# A nanobody against the strand face of Tir

The binder covers a patch of β-strands on molecular chaperone Tir from Fulvivirga. Isoleucine and aromatic side chains lie across this surface, bordered by a glycine-containing loop, the end of a helix and several acidic residues.

Target sequence: MDLNAFMQTYAEEIGGEYSEYDSKTSIIIVPLADDRFQTVLGKLKYSPRFDQLSIEFISKVCLYEPKMNLKALLEENANLNHSRFVISDEYIHVEAASFVDSATEEILKEIIQEVANVADEYEYKLTGEDIH

Starting nanobody (VHH) sequence: EVQLVESGGGLVKPGGSLRLSCAASGFTDDKGFKAWFRQAPGKEREFVSKISSAGSTYYADSVKGRFTISRDNAKNSLYLQMNSLRAEDTAVYYCARVYLESFHAKRIWGQGTLVTVSS

The two are predicted to dock like this:
């Protein structure tokens, strides 16, 4: 599977935008309801633990702050189908991964939509609590 | 600093035509999608048209067939050709661009140009 070609084609299909970072990493702007949008990064990565090529999808939510209710985010992970909240480099992200050999385009589209929509929803929920 | 500046608004009779322009400055490339929105008095701002960096065009149903979005990347300009204008097209028209900056999408707006369609 050529991840960057898939990302480019899908971005055009959904009326978004595509930008290539390198041969294994690209970014799309995913249009959402009410003319909102969210960025989703797609990255090919070798998984040494599973000895397989993996596709990661990542969307940044917001800066982590110690007063945030992390227990609620862990509980929400149980309600997600493909993705999960993680903390990386002091930011909260929504991330998902799929092995290249088992991935279909239909599953990857579902993953991208979930990652984008959950990240957008929680950016508002988490920063709305913290601004003031 | 990045800027979008609209021009070409004015007073026009029903059935007439008008061409809006949007000049972009301060951007380092032509990436991102570019759009027109409009806001009629007392109403919410609404989508009119957009063009992707690949050139794909999209239109609101209310303007489809009458309005044409286009761009000139060499001049950093976006255009909206408006034909068969109607009273309900009266609004302030805004140029917008959604652009990636360090892995984040950012939307910026112009200041708007007024279009009045009146007998």
């Amino acid at each position: 599977m050529d991840l960057n070609a898939f990302m480019q084609t899908y971005a055009e299909e959904i009326g978004g935008e595509y930008s290539e970072y390198d041969s294994k990493t690209s970014i799309i702007i995913v249009p959402l309801a009410d003319d909102r949008f969210q960025t989703v990064l797609g990255k090919l990565k070798y998984s040494p633990r599973f000895d397989q090529l993996s596709i990661e999808f990542i969307s940044k939510v917001c800066l982590y702050e110690p007063k945030m209710n992390l227990k609620a985010l862990l509980e929400e992970n149980a309600n997600l189908n493909h993705s999960r909240f993680v903390i990386s480099d002091e930011y909260i992200h929504v991330e998902a991964a799929s092995f290249v050999d088992s991935a279909t385009e239909e599953i990857l589209k579902e993953i991208i939509q979930e990652v984008a929509n959950v990240a957008d929803e929680y950016e508002y929920k988490l920063t709305g609590e913290d601004i003031h | 600093e990045v800027q979008l500046v609209e021009s070409g608004g004015g007073l026009v009779k029903p059935g007439g035509s008008l061409r809006l322009s949007c000049a972009a400055s301060g951007f380092t490339d032509d990436k991102g999608f570019k759009a027109w929105f409009r806001q009629a008095p007392g109403k919410e701002r609404e989508f009119v048209s957009k063009i992707s960096s690949a050139g794909s065009t999209y239109y609101a149903d209310s303007v489809k067939g009458r309005f044409t979005i286009s761009r000139d990347n060499a001049k950093n300009s976006l255009y909206l050709q408006m034909n068969s204008l109607r009273a309900e097209d009266t609004a302030v028209y805004y140029c917008a661009r959604v652009y990636l900056e360090s892995f984040h999408a950012k939307r910026i707006w112009g200041q708007g140009t007024l279009v009045t369609v009146s007998s």

Numbering is sequential along each chain and follows no antibody scheme. All structures and outcomes here come from computation, and none is measured. Each variant is compared with the template, meaning the best design so far.

## The CDR2 edge

Variant Tyr58 to Phe is predicted to behave about like the template, here the starting design. The binder's Tyr58 hydrogen bonds to the backbone of target Glu12 and rests against target Gly15. Phe keeps the packing but lacks the hydroxyl, so the hydrogen bond seems to contribute little. The template keeps Tyr.

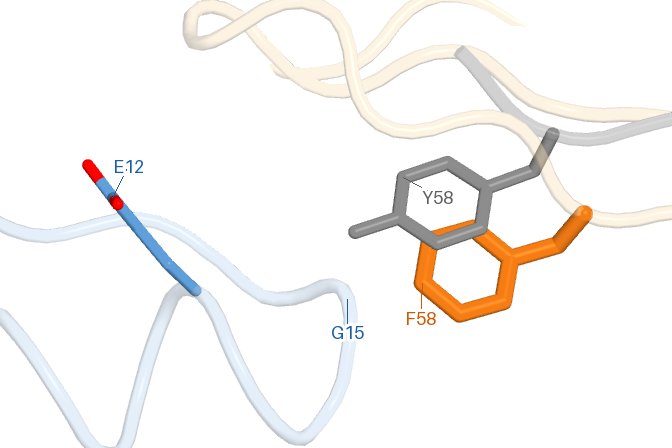
Tyr58 to Phe near target Glu12 and Gly15, with the old side chain gray, the new one orange and target residues blue. Dashes in these pictures mark polar contacts in a single prediction; only those that persist from model to model count as bonds in the text.

## CDR3 and the hydrophobic strands

The interaction made by the Arg107 to Ala variant loses predicted strength against the template. Arg107 hydrogen bonds to the backbone of target Asp35 and lies against target Phe37. The variant cannot be placed reliably, but a methyl group is presumably too short for either role.

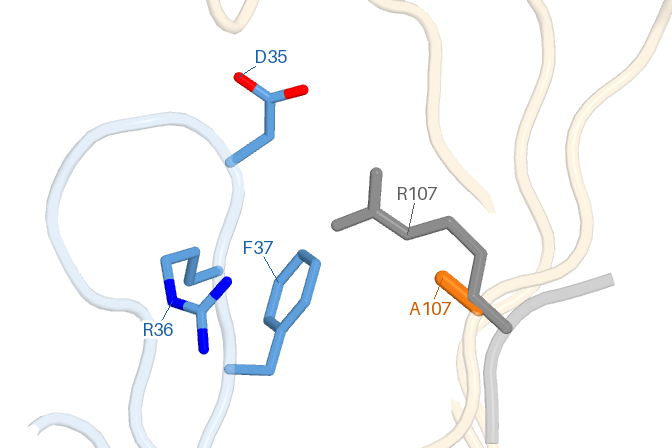
Arg107 to Ala, with target Asp35, Arg36 and Phe37.

Lys106 to Arg neither clearly helps nor hurts modelled binding. Lys106 only grazes target Phe37, and Arg finds no lasting partner. The backbone hydrogen bond from binder Ala105 to target Thr39 also disappears, at no evident cost. The template keeps Lys.

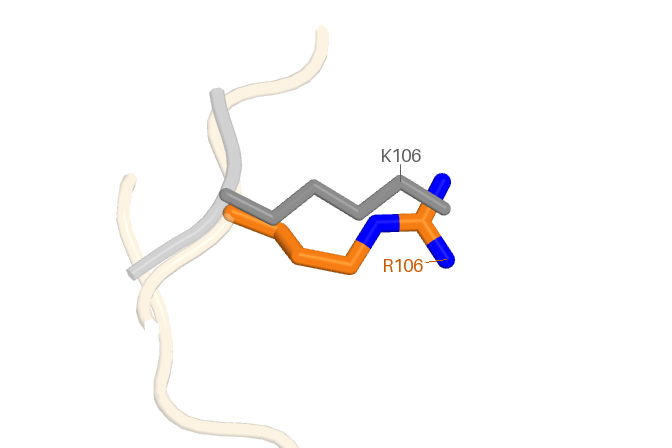
Lys106 to Arg, with no target residue close enough to draw.

In predicted binding, the Val98 to Leu variant is impaired. Val98 sits against target Ile29 and Phe37. Leu is also hydrophobic but reaches farther and may crowd this spot, although its model is too uncertain to show that.

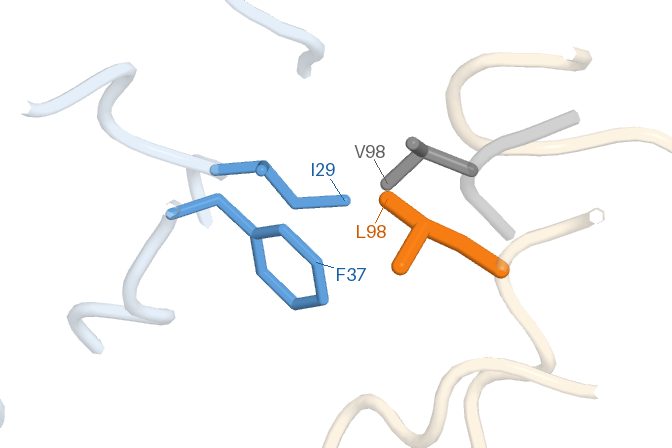
Val98 to Leu, with target Ile29 and Phe37.

With Leu100 to Gly on the binder, computed affinity decreases sharply. Leu100 covers target Ile27 and Ile29, whereas the variant has no dependable bound arrangement. Gly removes the hydrophobic side chain and may also loosen the loop.

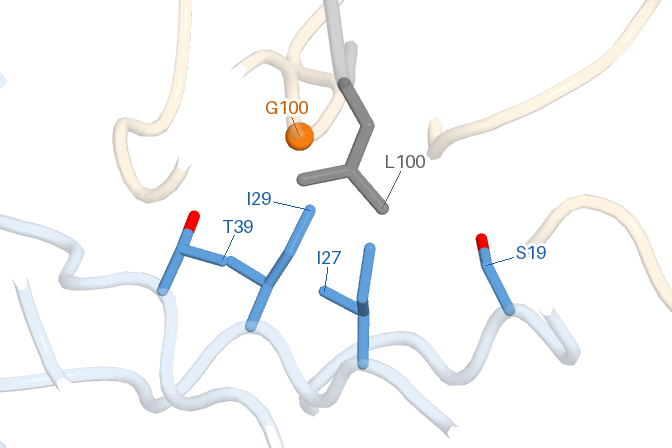
Leu100 to Gly, with target Ser19, Ile27, Ile29 and Thr39.

## CDR1 beside the glycine loop

For Phe33 to Trp, the predicted result is a large gain in binding over the template. Phe33 touches only target Glu17. Trp reaches target Gly16, Glu17, Ile29, Pro31 and Phe37, and its backbone hydrogen bonds to Glu17. The larger indole appears to fill the space between the glycine loop and the hydrophobic strands. This variant becomes the template.

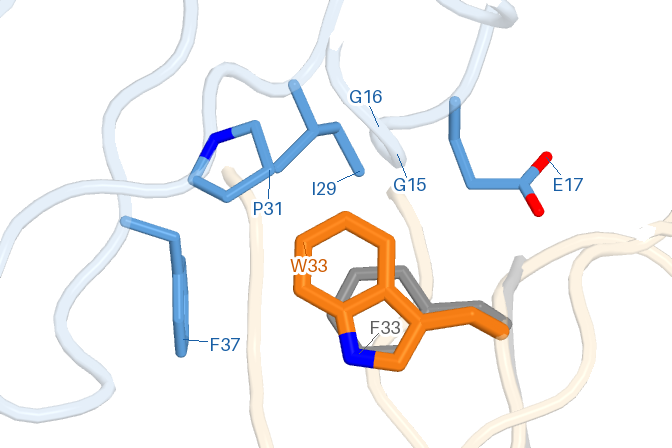
Phe33 to Trp, with target Gly15, Gly16, Glu17, Ile29, Pro31 and Phe37.

## The flanks of the interface

Variant Arg107 to Ile is modelled as a severely compromised binder. No trustworthy placement replaces the arginine's contacts with target Asp35 and Phe37. Since Ala and Ile both fall short, hydrophobicity alone seems insufficient here, and the long reach and hydrogen-bonding tip of Arg probably matter.

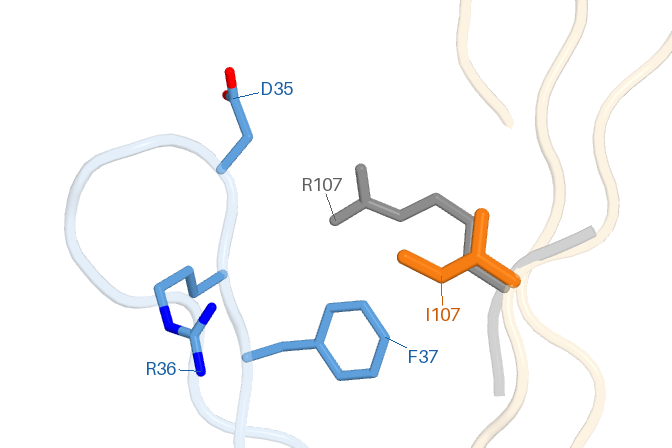
Arg107 to Ile, laid onto the template's pose, with target Asp35, Arg36 and Phe37.

The interaction made by the Tyr58 to Asn variant roughly keeps the template's predicted strength. In this template, Tyr58 only leans on target Gly15, and Asn makes no persistent contact. The ring, like the hydroxyl, therefore looks dispensable, though Tyr stays in place.

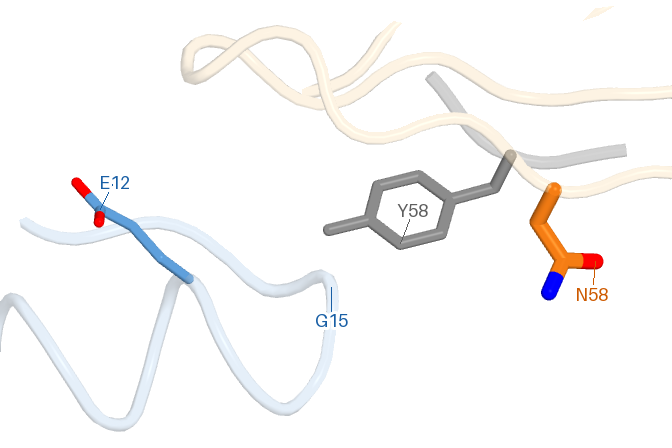
Tyr58 to Asn, with target Glu12 and Gly15.

## CDR1 around target Glu17

Gly32 to Arg greatly hurts computed binding. Gly32 just brushes target Glu17. One might expect Arg to pair with that acid, but the variant has no well-defined position on the target. The loop may need glycine's small size or backbone freedom next to binder Trp33.

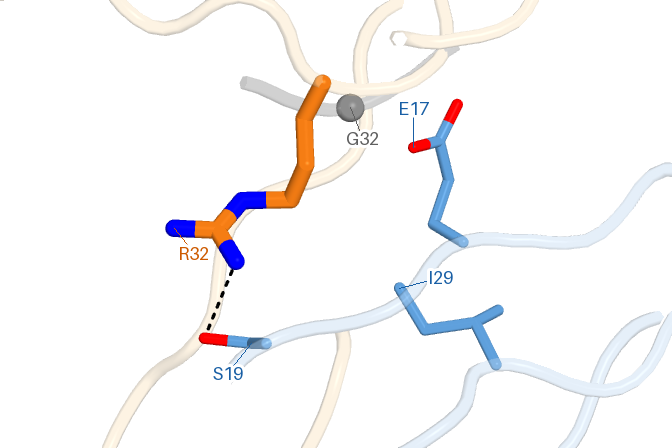
Gly32 to Arg, with target Glu17, Ser19 and Ile29.

In predicted binding, the Lys31 to Met variant is improved. Lys31 has no stable contact, while Met settles against target Glu17 and Ile29. A flexible, uncharged side chain plausibly suits this margin of the hydrophobic patch. Met31 joins Trp33 in the template.

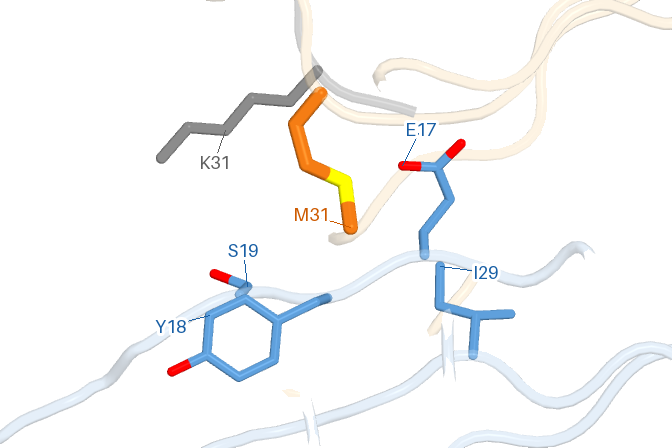
Lys31 to Met, with target Glu17, Tyr18, Ser19 and Ile29.

With Lys34 to Thr, expected affinity falls far below the template's. Neither residue engages the target consistently, yet neighbouring Trp33 loses its contact with target Gly16. This suggests an indirect role for Lys34, perhaps in holding CDR1 in shape.

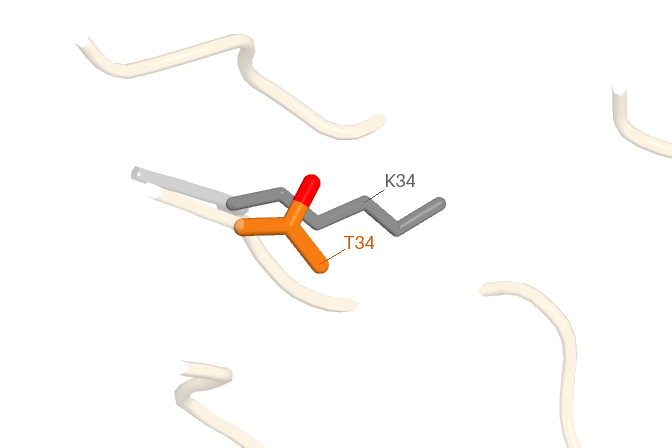
Lys34 to Thr, with no target residue close enough to draw.

## The surface around target Ile29 and Phe37

For Tyr99 to Arg in CDR3, the computed result is a large loss of binding. Tyr99 only skims target Ile29, and Arg holds no contact of its own. Elsewhere, binder Trp33 loses its hydrogen bond to target Glu17 and its packing against target Pro31, while binder Leu100 leaves target Ile27. A new contact between binder Met31 and target Ser19 does not compensate. Tyr99 probably supports both loops.

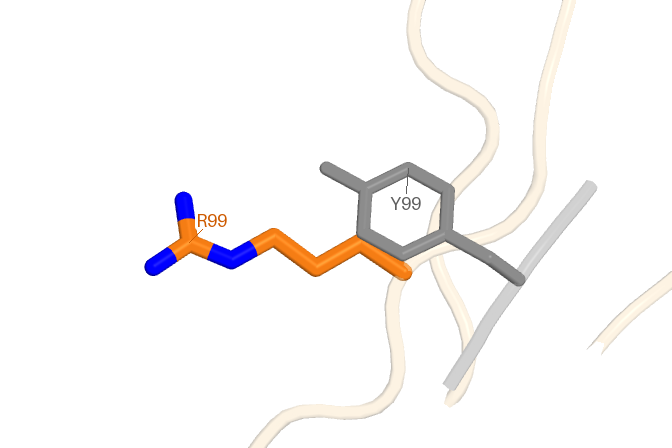
Tyr99 to Arg, with no target residue near enough to show.

Variant Val98 to Thr is predicted to behave as a much weaker binder. Thr keeps the contact with target Phe37 but loses target Ile29, and a new salt bridge between binder Arg107 and target Asp35 does not make up for it. Thr has nearly the shape of Val, with a hydroxyl replacing one methyl. Taken with Leu, it suggests a site that needs a side chain both compact and nonpolar.

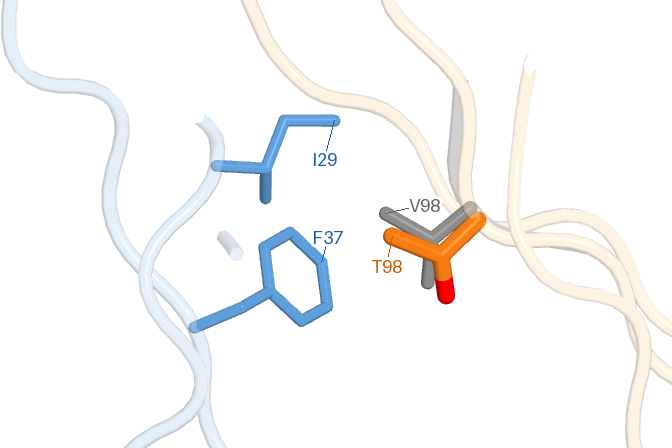
Val98 to Thr, with target Ile29 and Phe37.

The interaction made by the Trp33 to Phe variant loses much of its modelled strength. Packing shrinks back to target Glu17 alone, and the backbone hydrogen bond goes. The advantage of the indole thus holds with Met31 present, and Trp stays.

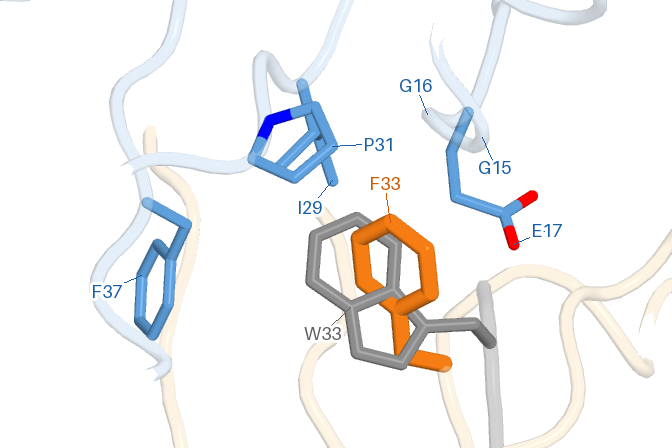
Trp33 to Phe, with target Gly15, Gly16, Glu17, Ile29, Pro31 and Phe37.

Ala105 to Ser, in CDR3, hurts predicted binding. Ser preserves the packing against target Ile29 and Phe37 and the backbone hydrogen bond to target Thr39, and even adds another bond to Thr39. The contacts do not explain the loss. Possibly, removing water from a hydroxyl beside nonpolar residues costs more than the new bond returns.

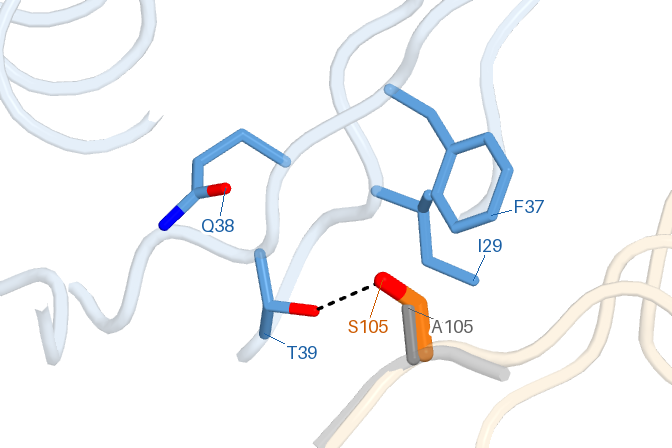
Ala105 to Ser, with target Ile29, Phe37, Gln38 and Thr39.

## CDR2 and CDR3 across the strand face

With Ser53 to Asp in CDR2, computed affinity drops steeply. Ser53 hydrogen bonds to target Glu17 through both its backbone and its side chain. The variant yields no reliable complex, but repulsion is a likely cause, since Asp would put a negative charge beside that glutamate.

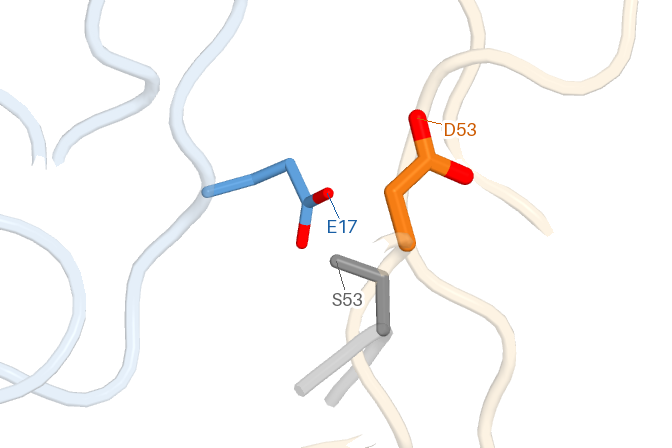
Ser53 to Asp, with target Glu17.

For Leu100 to Ile in CDR3, the predicted result is a loss of binding. Ile still meets target Ile27 and Ile29, but binder Met31 loses touch with target Glu17. Branching nearer the backbone may alter how the loops sit. Together with Gly, this suggests that both bulk and shape count here.

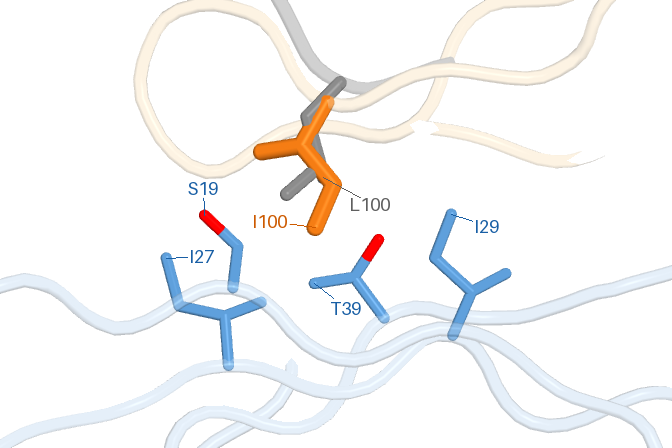
Leu100 to Ile, with target Ser19, Ile27, Ile29 and Thr39.

Variant Ser52 to Thr, in CDR2, is modelled as an improved binder. Ser52 makes only glancing contact with target Gly16 and Glu17, whereas Thr rests against target Gly15. Glycine leaves the backbone accessible, and the added methyl probably fits against it. Thr52 is carried into the template.

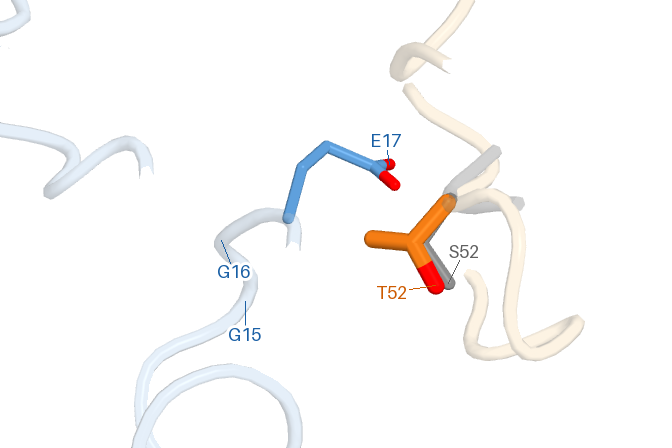
Ser52 to Thr, with target Gly15, Gly16 and Glu17.

## The whole interface

The best design overall combines Lys31 to Met, Phe33 to Trp and Ser52 to Thr. It is predicted to bind far better than the start, and its interface is modelled with confidence.

Final sequence: EVQLVESGGGLVKPGGSLRLSCAASGFTDDMGWKAWFRQAPGKEREFVSKITSAGSTYYADSVKGRFTISRDNAKNSLYLQMNSLRAEDTAVYYCARVYLESFHAKRIWGQGTLVTVSS

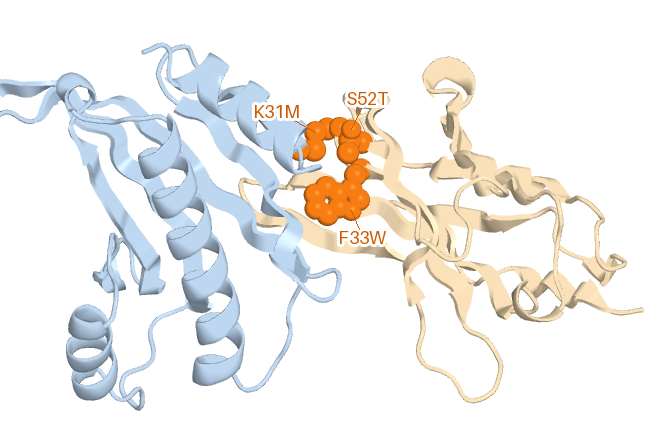
The final complex, with the target pale blue, the binder pale orange and side chains that differ from the start as orange spheres.

The predictions favor closely fitted nonpolar side chains over target Ile27, Ile29 and Phe37. On the binder, that means a large indole at 33, flexible Met at 31, compact Val at 98, Leu at 100 and small Ala at 105. Binder Phe103, which no variant tests, extends this cover to target Tyr21 and Leu41.

Around that core, they favor binder Thr52 against the glycine loop, Ser53 bonding to target Glu17, and Arg107 reaching the backbone of target Asp35. Binder Gly32, Lys34 and Tyr99 appear worth keeping despite little direct contact, while positions 58 and 106 tolerate the substitutions tried. The predictions argue against hydroxyls at 98 or 105, an acid facing target Glu17, a bulky charged residue at 32, and smaller side chains at 33, 100 or 107.